Antibody variants against a Betaproteobacteria copper chaperone

The target is a copper chaperone from Betaproteobacteria.

Target sequence: MITLSVEKVKCGGCAANVKQAVLAKDPQAQVQVDVANKQVEIDSRLDGHTLATIVSQAGYPATLQA

Starting Fv, numbered sequentially along each chain: VH: QVQLVQSGAEVKKPGASVKVSCKGSGYTFTRYNMHWVRQAPGQRLEWIGEISPRFGSAKYNQKFKGRVTLTVDISASTAYMELSSLRSEDTAVYYCARLNKNSVYEELDIWGQGTLVTVSS VL: DVVMTQSPLSLPVTPGEPASISCRSSQSVYYPNVGYLLNWYLQKPGQSPQLLIYGASKRASGVPDRFSGSGSGTDFTLKISRVEAEDVGVYYCMQALDDVYTFGQGTKVEIK

Co-folded model of the target and the binder:
């Protein structure tokens, strides 16, 4: 379970785009977006640095949390 | 079977508070965000807010700023909506609704049965 | 807030005939690489809302294929190819693009 901080996640469209970006790289991932805390929780075969890169490249600068 | 079961109807006086419960069963409660929606008599559906059970964090429709609080009790698989400083126009049916897992379109796939809150003097 | 406008607000129908409901948004509900964050719900008499269509055109699980959704930009349509008695109720469109989710006024479908 990987948690990313994603400051630009503010709305349903933002959440949808982040989810789509992750699911495009791992269709079996589970993605839960917390808009209030600007966090994204991901259960994926991909590692946290790869996930942060995917989400950042989709236009949502993401920081892997410890 | 997945279901959301809400607490029973409430009658309140203006200025009071109400707390509505919504118990989820048949699924992993922490993996789905919960939304709250209300419907006043003869009116359209109105979104109140959402809560992430895992983080306990909530986002609110600004129309309810300062009057609504969303919480969860993970151990009971139960979400709560508390509305304070009640007015007669808060008379409505209040629904909890679950965000579909991996919902790319933010669709609400399971709804509670609704809780009628009546505010009268 | 994004304003959702439905028409008609009341739609009396004869069973077996088609029905069509319009929903317009005050701004686009399209998100690049995702599509339209536009969902439809049916509230049957005395019941809670149930999901009918999501992403403008995708049927929810268990929804009969007589229901179809279409549209683009700001204009969306829900169609029922042949109305059945069990289809009576109020139909709502909802946008989920914005930070506040909003619903249309509802379209009451009833047997005439």

All structures and binding changes here are computational predictions, and none has been checked by experiment.

The first step, VH p.Asn33Lys in CDR-H1, is predicted to be neutral. Asparagine hydrogen-bonds to target Gln32 and the backbone of Val33, whereas the longer lysine only grazes target Val31 and Gln32. The contacts do not explain why losing those bonds costs so little. The starting design remains the current lead.

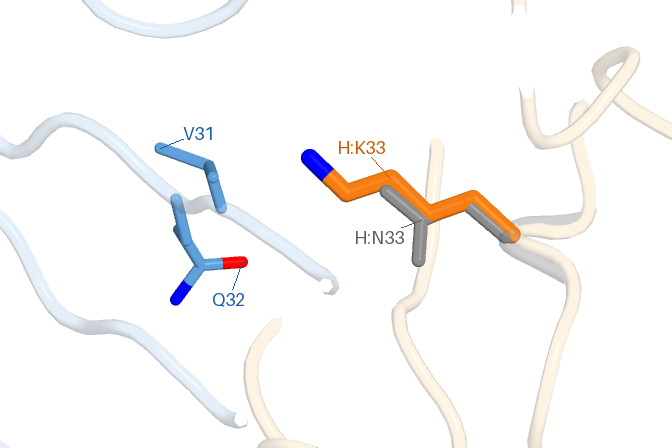
VH p.Asn33Lys near target Val31 and Gln32, with the old binder laid onto the new pose (old side chain gray, new one orange, target residues blue). Dashes in these pictures mark polar contacts in a single prediction; the discussion ignores those that don't recur across predictions.

In CDR-H2, VH p.Lys59Tyr is predicted to leave binding about the same. Lysine skims target Lys10, Cys11, Val35 and Ala36, and tyrosine just reaches Lys10 and Ala36. Neither is closely engaged, which may be why trading a charge for a ring matters little. The swap is not kept.

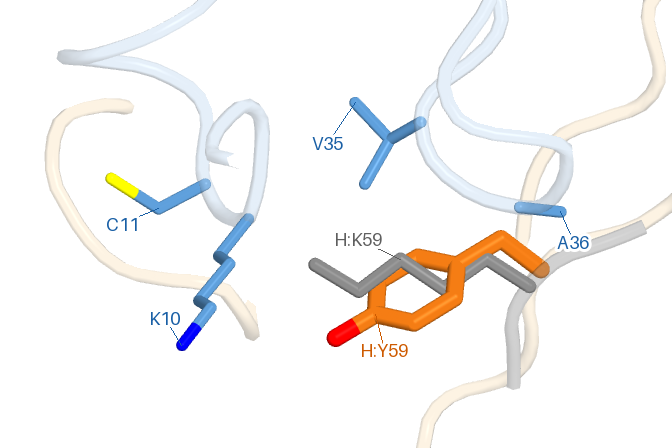
VH p.Lys59Tyr with target Lys10, Cys11, Val35 and Ala36.

VH p.Ser103Gln, in CDR-H3, makes no appreciable difference to predicted binding. The serine backbone hydrogen-bonds to target Lys19, while glutamine makes only glancing contact there. A longer, flexible polar side chain seems to be tolerated without adding anything, and the current lead is unchanged.

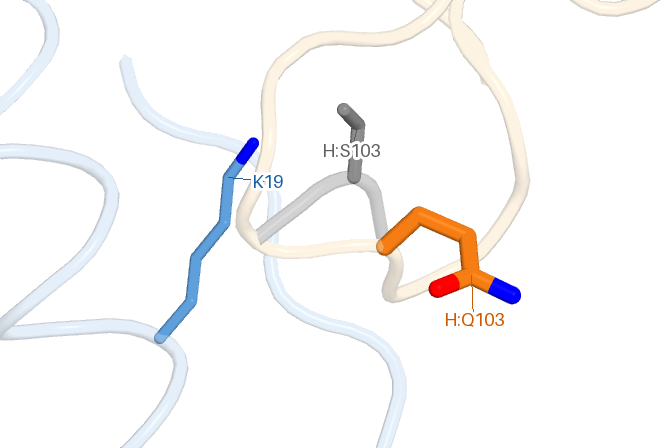
VH p.Ser103Gln beside target Lys19.

With VL p.Asp99Glu in CDR-L3, the design is expected to be a much stronger binder. Aspartate scarcely reaches target Lys10 and Cys11, but glutamate rests against both. VL Leu37 and VL Tyr101 also gain contact with target Gly12. The charge is the same, so the likely benefit is the extra methylene, which lets the side chain reach this target loop. This variant becomes the current lead.

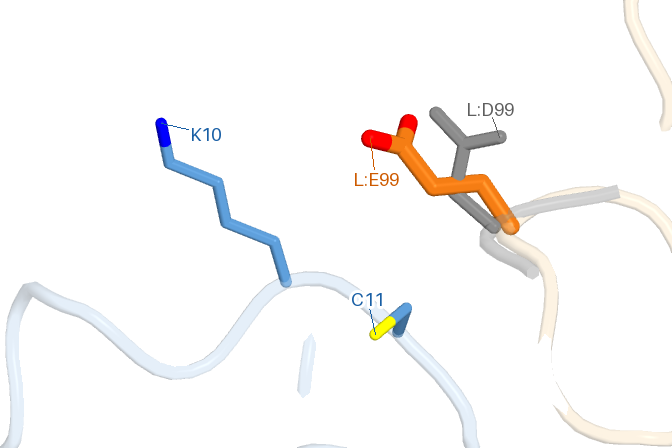
VL p.Asp99Glu with target Lys10 and Cys11.

The CDR-H2 swap VH p.Glu50Tyr is predicted to weaken binding. Where glutamate only brushes target Val35, tyrosine presses against it and hydrogen-bonds to the backbone of Val35 and Ala36. However, VH Thr30 loses its bond to target Gln32, VH Lys59 comes off target Val35, and VL Tyr101 comes off target Gly12. Fitting the ring in may cost more elsewhere than it earns locally, and the swap is dropped.

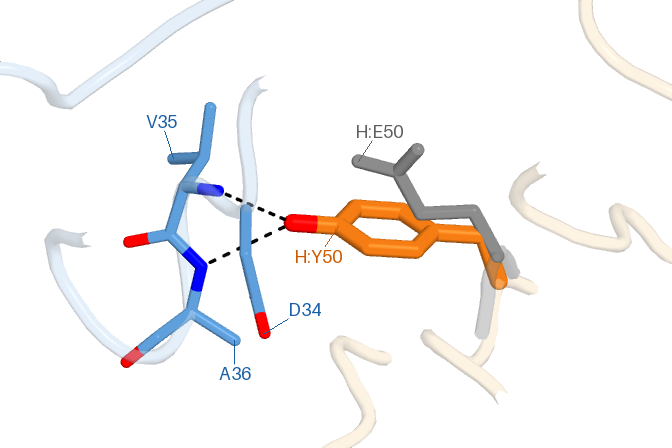
VH p.Glu50Tyr alongside target Asp34, Val35 and Ala36.

VH p.Tyr105Ser/VL p.Leu97Tyr changes CDR-H3 and CDR-L3 together and is predicted to diminish binding. VH Ser105 gives up the tyrosine's faint contact with target Gln20. VL Leu97 makes backbone-to-backbone hydrogen bonds with target Gly12 and Gly13, but tyrosine only lies loosely beside them. Bonds from VH Lys59 to target Lys10 and VL Asn33 to target Gln20 also go, as does VL Leu37's contact with Gly12. The new ring may obstruct the backbones' approach, though neither swap can be blamed separately. Neither is kept.

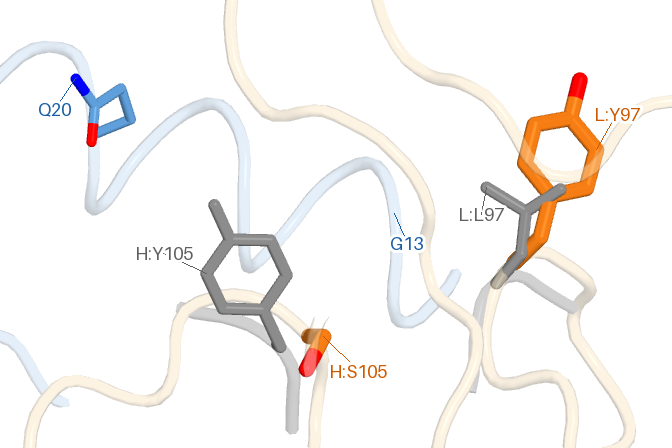
VH p.Tyr105Ser/VL p.Leu97Tyr with target Gly13 and Gln20.

The variant carrying VH p.Ser103Trp is predicted to bind far worse. Serine's backbone bond to target Lys19 disappears, and tryptophan finds no stable contact. The pose shifts, bringing VH Thr30, Arg31 and Arg54 into new contacts around target Gln28 and Gln30, while CDR-H1 loses hydrogen bonds to target Gln32 and Val33 and its salt bridge with Asp43. The rigid indole is probably too bulky for this part of CDR-H3. The current lead stands.

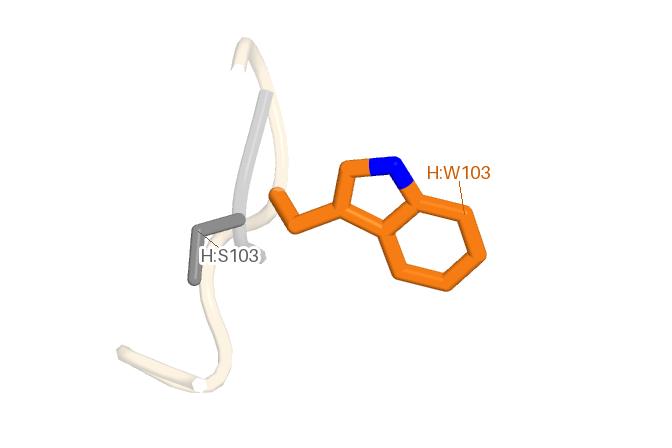
VH p.Ser103Trp, with the old binder laid onto the new pose and no target residue close enough to draw.

For VL p.Asn33Gln/VL p.Tyr101His, in CDR-L1 and CDR-L3, the predicted effect is neutral. Glutamine retains the backbone bond to target Gln20, while histidine loses the tyrosine's contact with target Gly12. The pose shifts, with the same VH gains and losses as in the previous step, so that rearrangement alone is unlikely to explain the tryptophan's penalty. The pair is not carried forward.

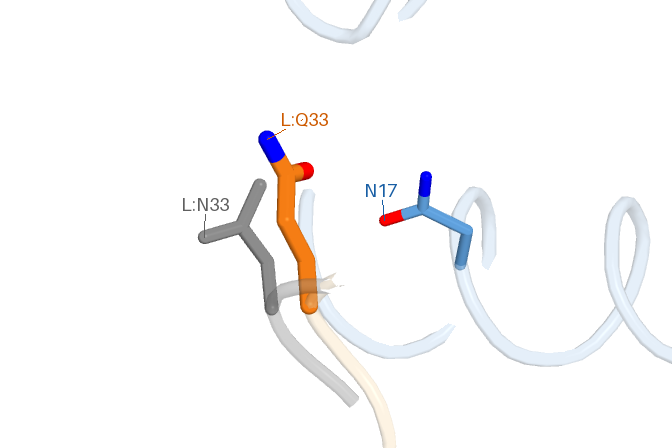
VL p.Asn33Gln near target Asn17.

VL p.Leu97Val is predicted to bind about as well as the current lead. Valine keeps the backbone bond to target Gly13 but not to Gly12, and VL Asn33 loses its bond to target Gln20. Because this CDR-L3 position works through its main chain, a smaller aliphatic side chain appears adequate. Leucine stays in the current lead.

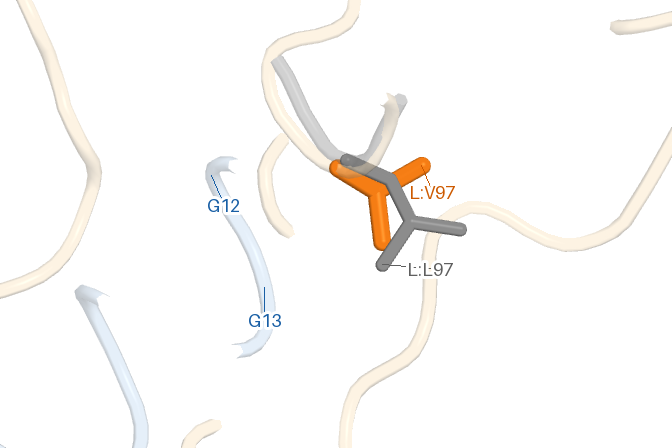
VL p.Leu97Val beside target Gly12 and Gly13.

Back in CDR-H2, VH p.Ser52Arg is predicted to be strongly deleterious. Serine sits against target Asp34, and arginine keeps that contact and adds a salt bridge, while VL Leu37 loses target Gly12. These contacts do not account for so large a drop. Arginine may be hard to accommodate where a serine fits, even with an opposite charge nearby. The swap is discarded.

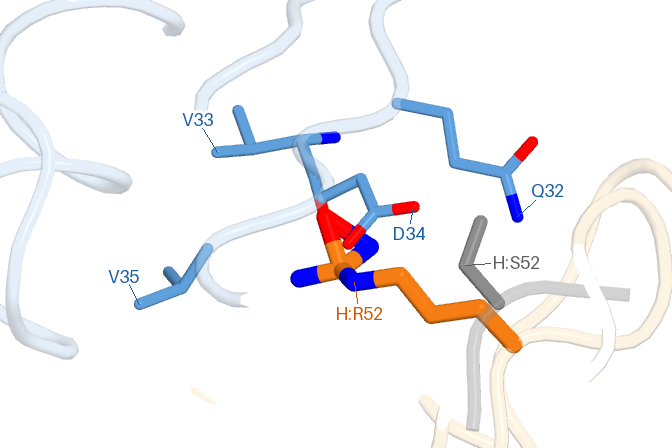
VH p.Ser52Arg with target Gln32, Val33, Asp34 and Val35.

VH p.Glu50Gln is predicted to boost binding. Both side chains only brush target Val35. Elsewhere, VH Asn102 gains a backbone bond to target Lys19, while VH Lys59, VL Asn33 and VL Leu37 lose their respective interactions with target Lys10, Gln20 and Gly12. That exchange offers no clear explanation. One possibility is that a neutral amide is easier to bury near target Asp34 than a carboxylate, without the bulk of tyrosine. This swap joins VL Glu99 in the current lead.

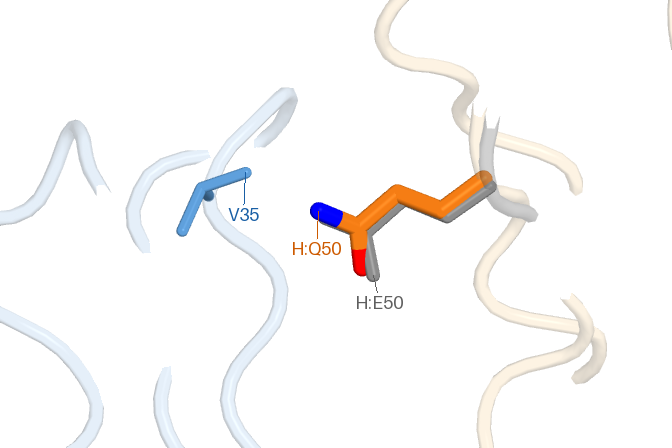
VH p.Glu50Gln next to target Val35.

The pair VH p.Ser103Gly/VL p.Leu97Val is predicted to strengthen binding. Glycine preserves the backbone bond to target Lys19, and valine keeps the bond to target Gly13 while losing that to Gly12. VL Tyr31 now meets target Cys14, and VL Leu37 regains target Gly12. Valine alone is neutral in the earlier background, which hints that glycine's small size or flexibility helps, but glycine is never tested alone. Both swaps enter the current lead.

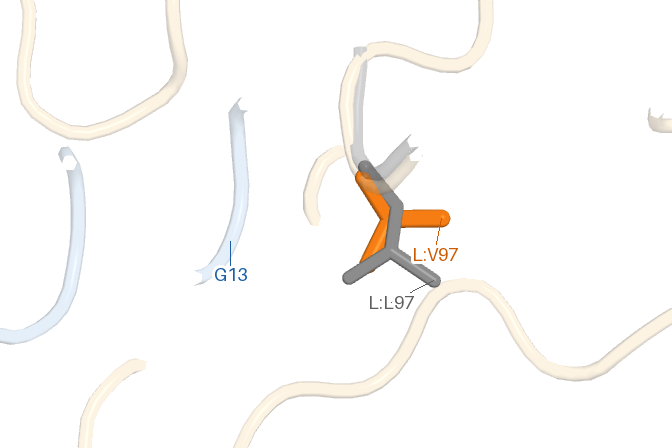
VL p.Leu97Val with target Gly13.

With VH p.Glu106His/VL p.Asn33Leu, in CDR-H3 and CDR-L1, the Fv is expected to be a weaker binder. Histidine trades glutamate's salt bridge with target Lys19 for a bond to the Gly12 backbone and contact with Gly12 and Ala15. Leucine sits more closely against target Asn17 and Gln20 than asparagine does. Other contacts form too, but VL Tyr31 loses its bond to target Tyr60, and VL Val34 and Leu37 come off target Asn17 and Gly12, respectively. The lost charge pair is a plausible cost, although the swaps are not separated. Both are dropped.

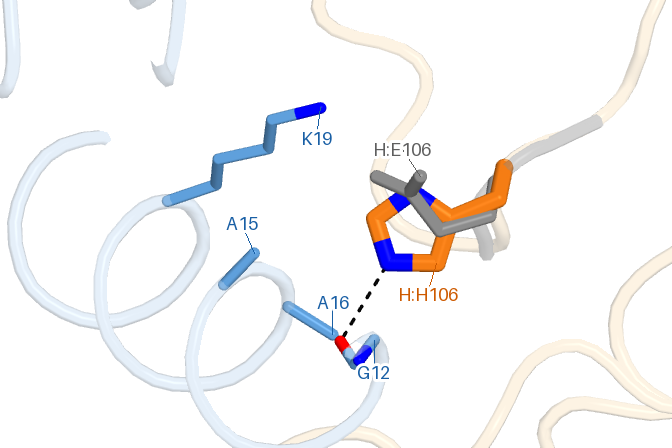
VH p.Glu106His among target Gly12, Ala15, Ala16 and Lys19.

Within CDR-L3, VL p.Val97Trp/VL p.Glu99Asp is predicted to diminish binding sharply. Tryptophan loses valine's backbone bond to target Gly13, and aspartate only grazes target Lys10 and Cys11, where glutamate fits closely. VL Tyr31 also leaves target Cys14, though VH Lys59 regains its bond to target Lys10. Earlier steps suggest that the shorter acid accounts for some of the drop, and the large ring may add to it. The current lead is retained.

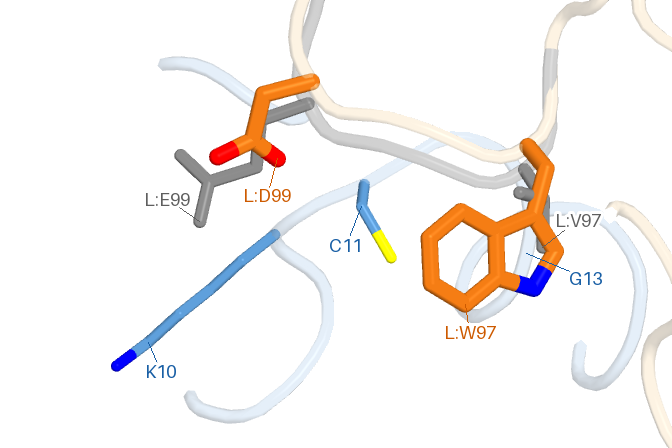
VL p.Val97Trp/VL p.Glu99Asp with target Lys10, Cys11 and Gly13.

VH p.Phe55Asn/VL p.Leu37Asn, in CDR-H2 and CDR-L1, is predicted to bind much worse. In the current lead, the phenylalanine lies against target Gln39 and Glu41, and the leucine against target Gly12 and Ala16. The variant cannot be placed reliably, so its contacts are unknown. Removing nonpolar surface from separate patches may undermine the fit, but each swap's share is unresolved. Neither is adopted.

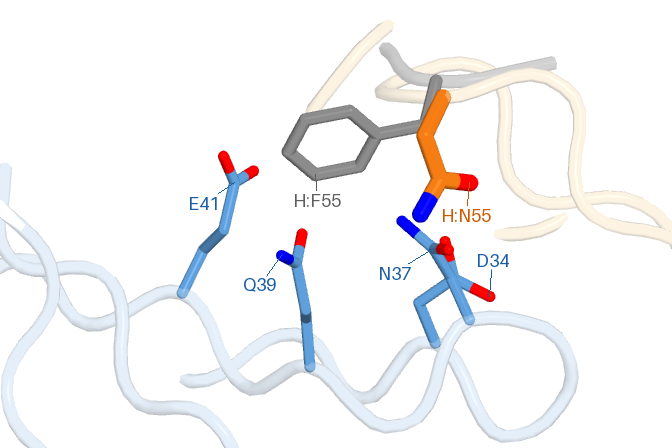
VH p.Phe55Asn, with the variant laid onto the earlier design's pose, near target Asp34, Asn37, Gln39 and Glu41.

The best design overall carries VH p.Glu50Gln/VH p.Ser103Gly/VL p.Leu97Val/VL p.Asp99Glu. It is expected to be a far stronger binder than the start, and its interface is modelled with confidence.

Final sequence: VH: QVQLVQSGAEVKKPGASVKVSCKGSGYTFTRYNMHWVRQAPGQRLEWIGQISPRFGSAKYNQKFKGRVTLTVDISASTAYMELSSLRSEDTAVYYCARLNKNGVYEELDIWGQGTLVTVSS VL: DVVMTQSPLSLPVTPGEPASISCRSSQSVYYPNVGYLLNWYLQKPGQSPQLLIYGASKRASGVPDRFSGSGSGTDFTLKISRVEAEDVGVYYCMQAVDEVYTFGQGTKVEIK

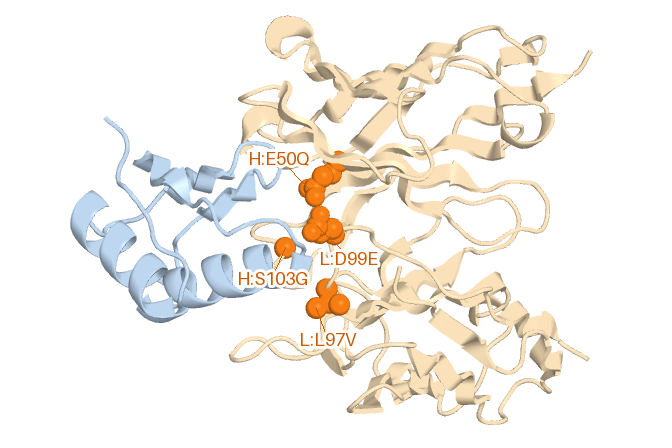
The whole final complex, with the target pale blue, the binder pale orange and the side chains that differ from the start as orange spheres.

The predictions favor a close fit around target Lys10 through Asn17. That means glutamate rather than aspartate at VL 99, and an aliphatic residue at VL 97, so that the backbones of VL Val97 and Asp98 can bond to target Gly13 and Gly12. VL Tyr31, Val34 and Leu37 supply aromatic and nonpolar surface along this helix, with the tyrosine also bonding to target Tyr60. Target Lys19 is met by the acidic VH Glu106 and the backbones of VH Asn102 and Gly103.

Along the target's strands, the favored design uses VH Arg31 and Arg54 to pair with target Asp43 and Glu41, the ring of VH Phe55 to cover Gln39 and Glu41, and small polar VH Ser52 and Ser57 beside Asp34. VH Thr30 and Asn33 add hydrogen bonds around target Gln32, and neutral glutamine is preferred at VH 50.

The predictions argue against tyrosine at VH 50, arginine at VH 52 and tryptophan at VH 103. Less directly, since the evidence comes from paired swaps, they discourage aromatics at VL 97, removing the charge at VH 106, and making VH 55 and VL 37 polar. Modest adjustments of length and charge fare better here than added bulk, even when that bulk makes new contacts.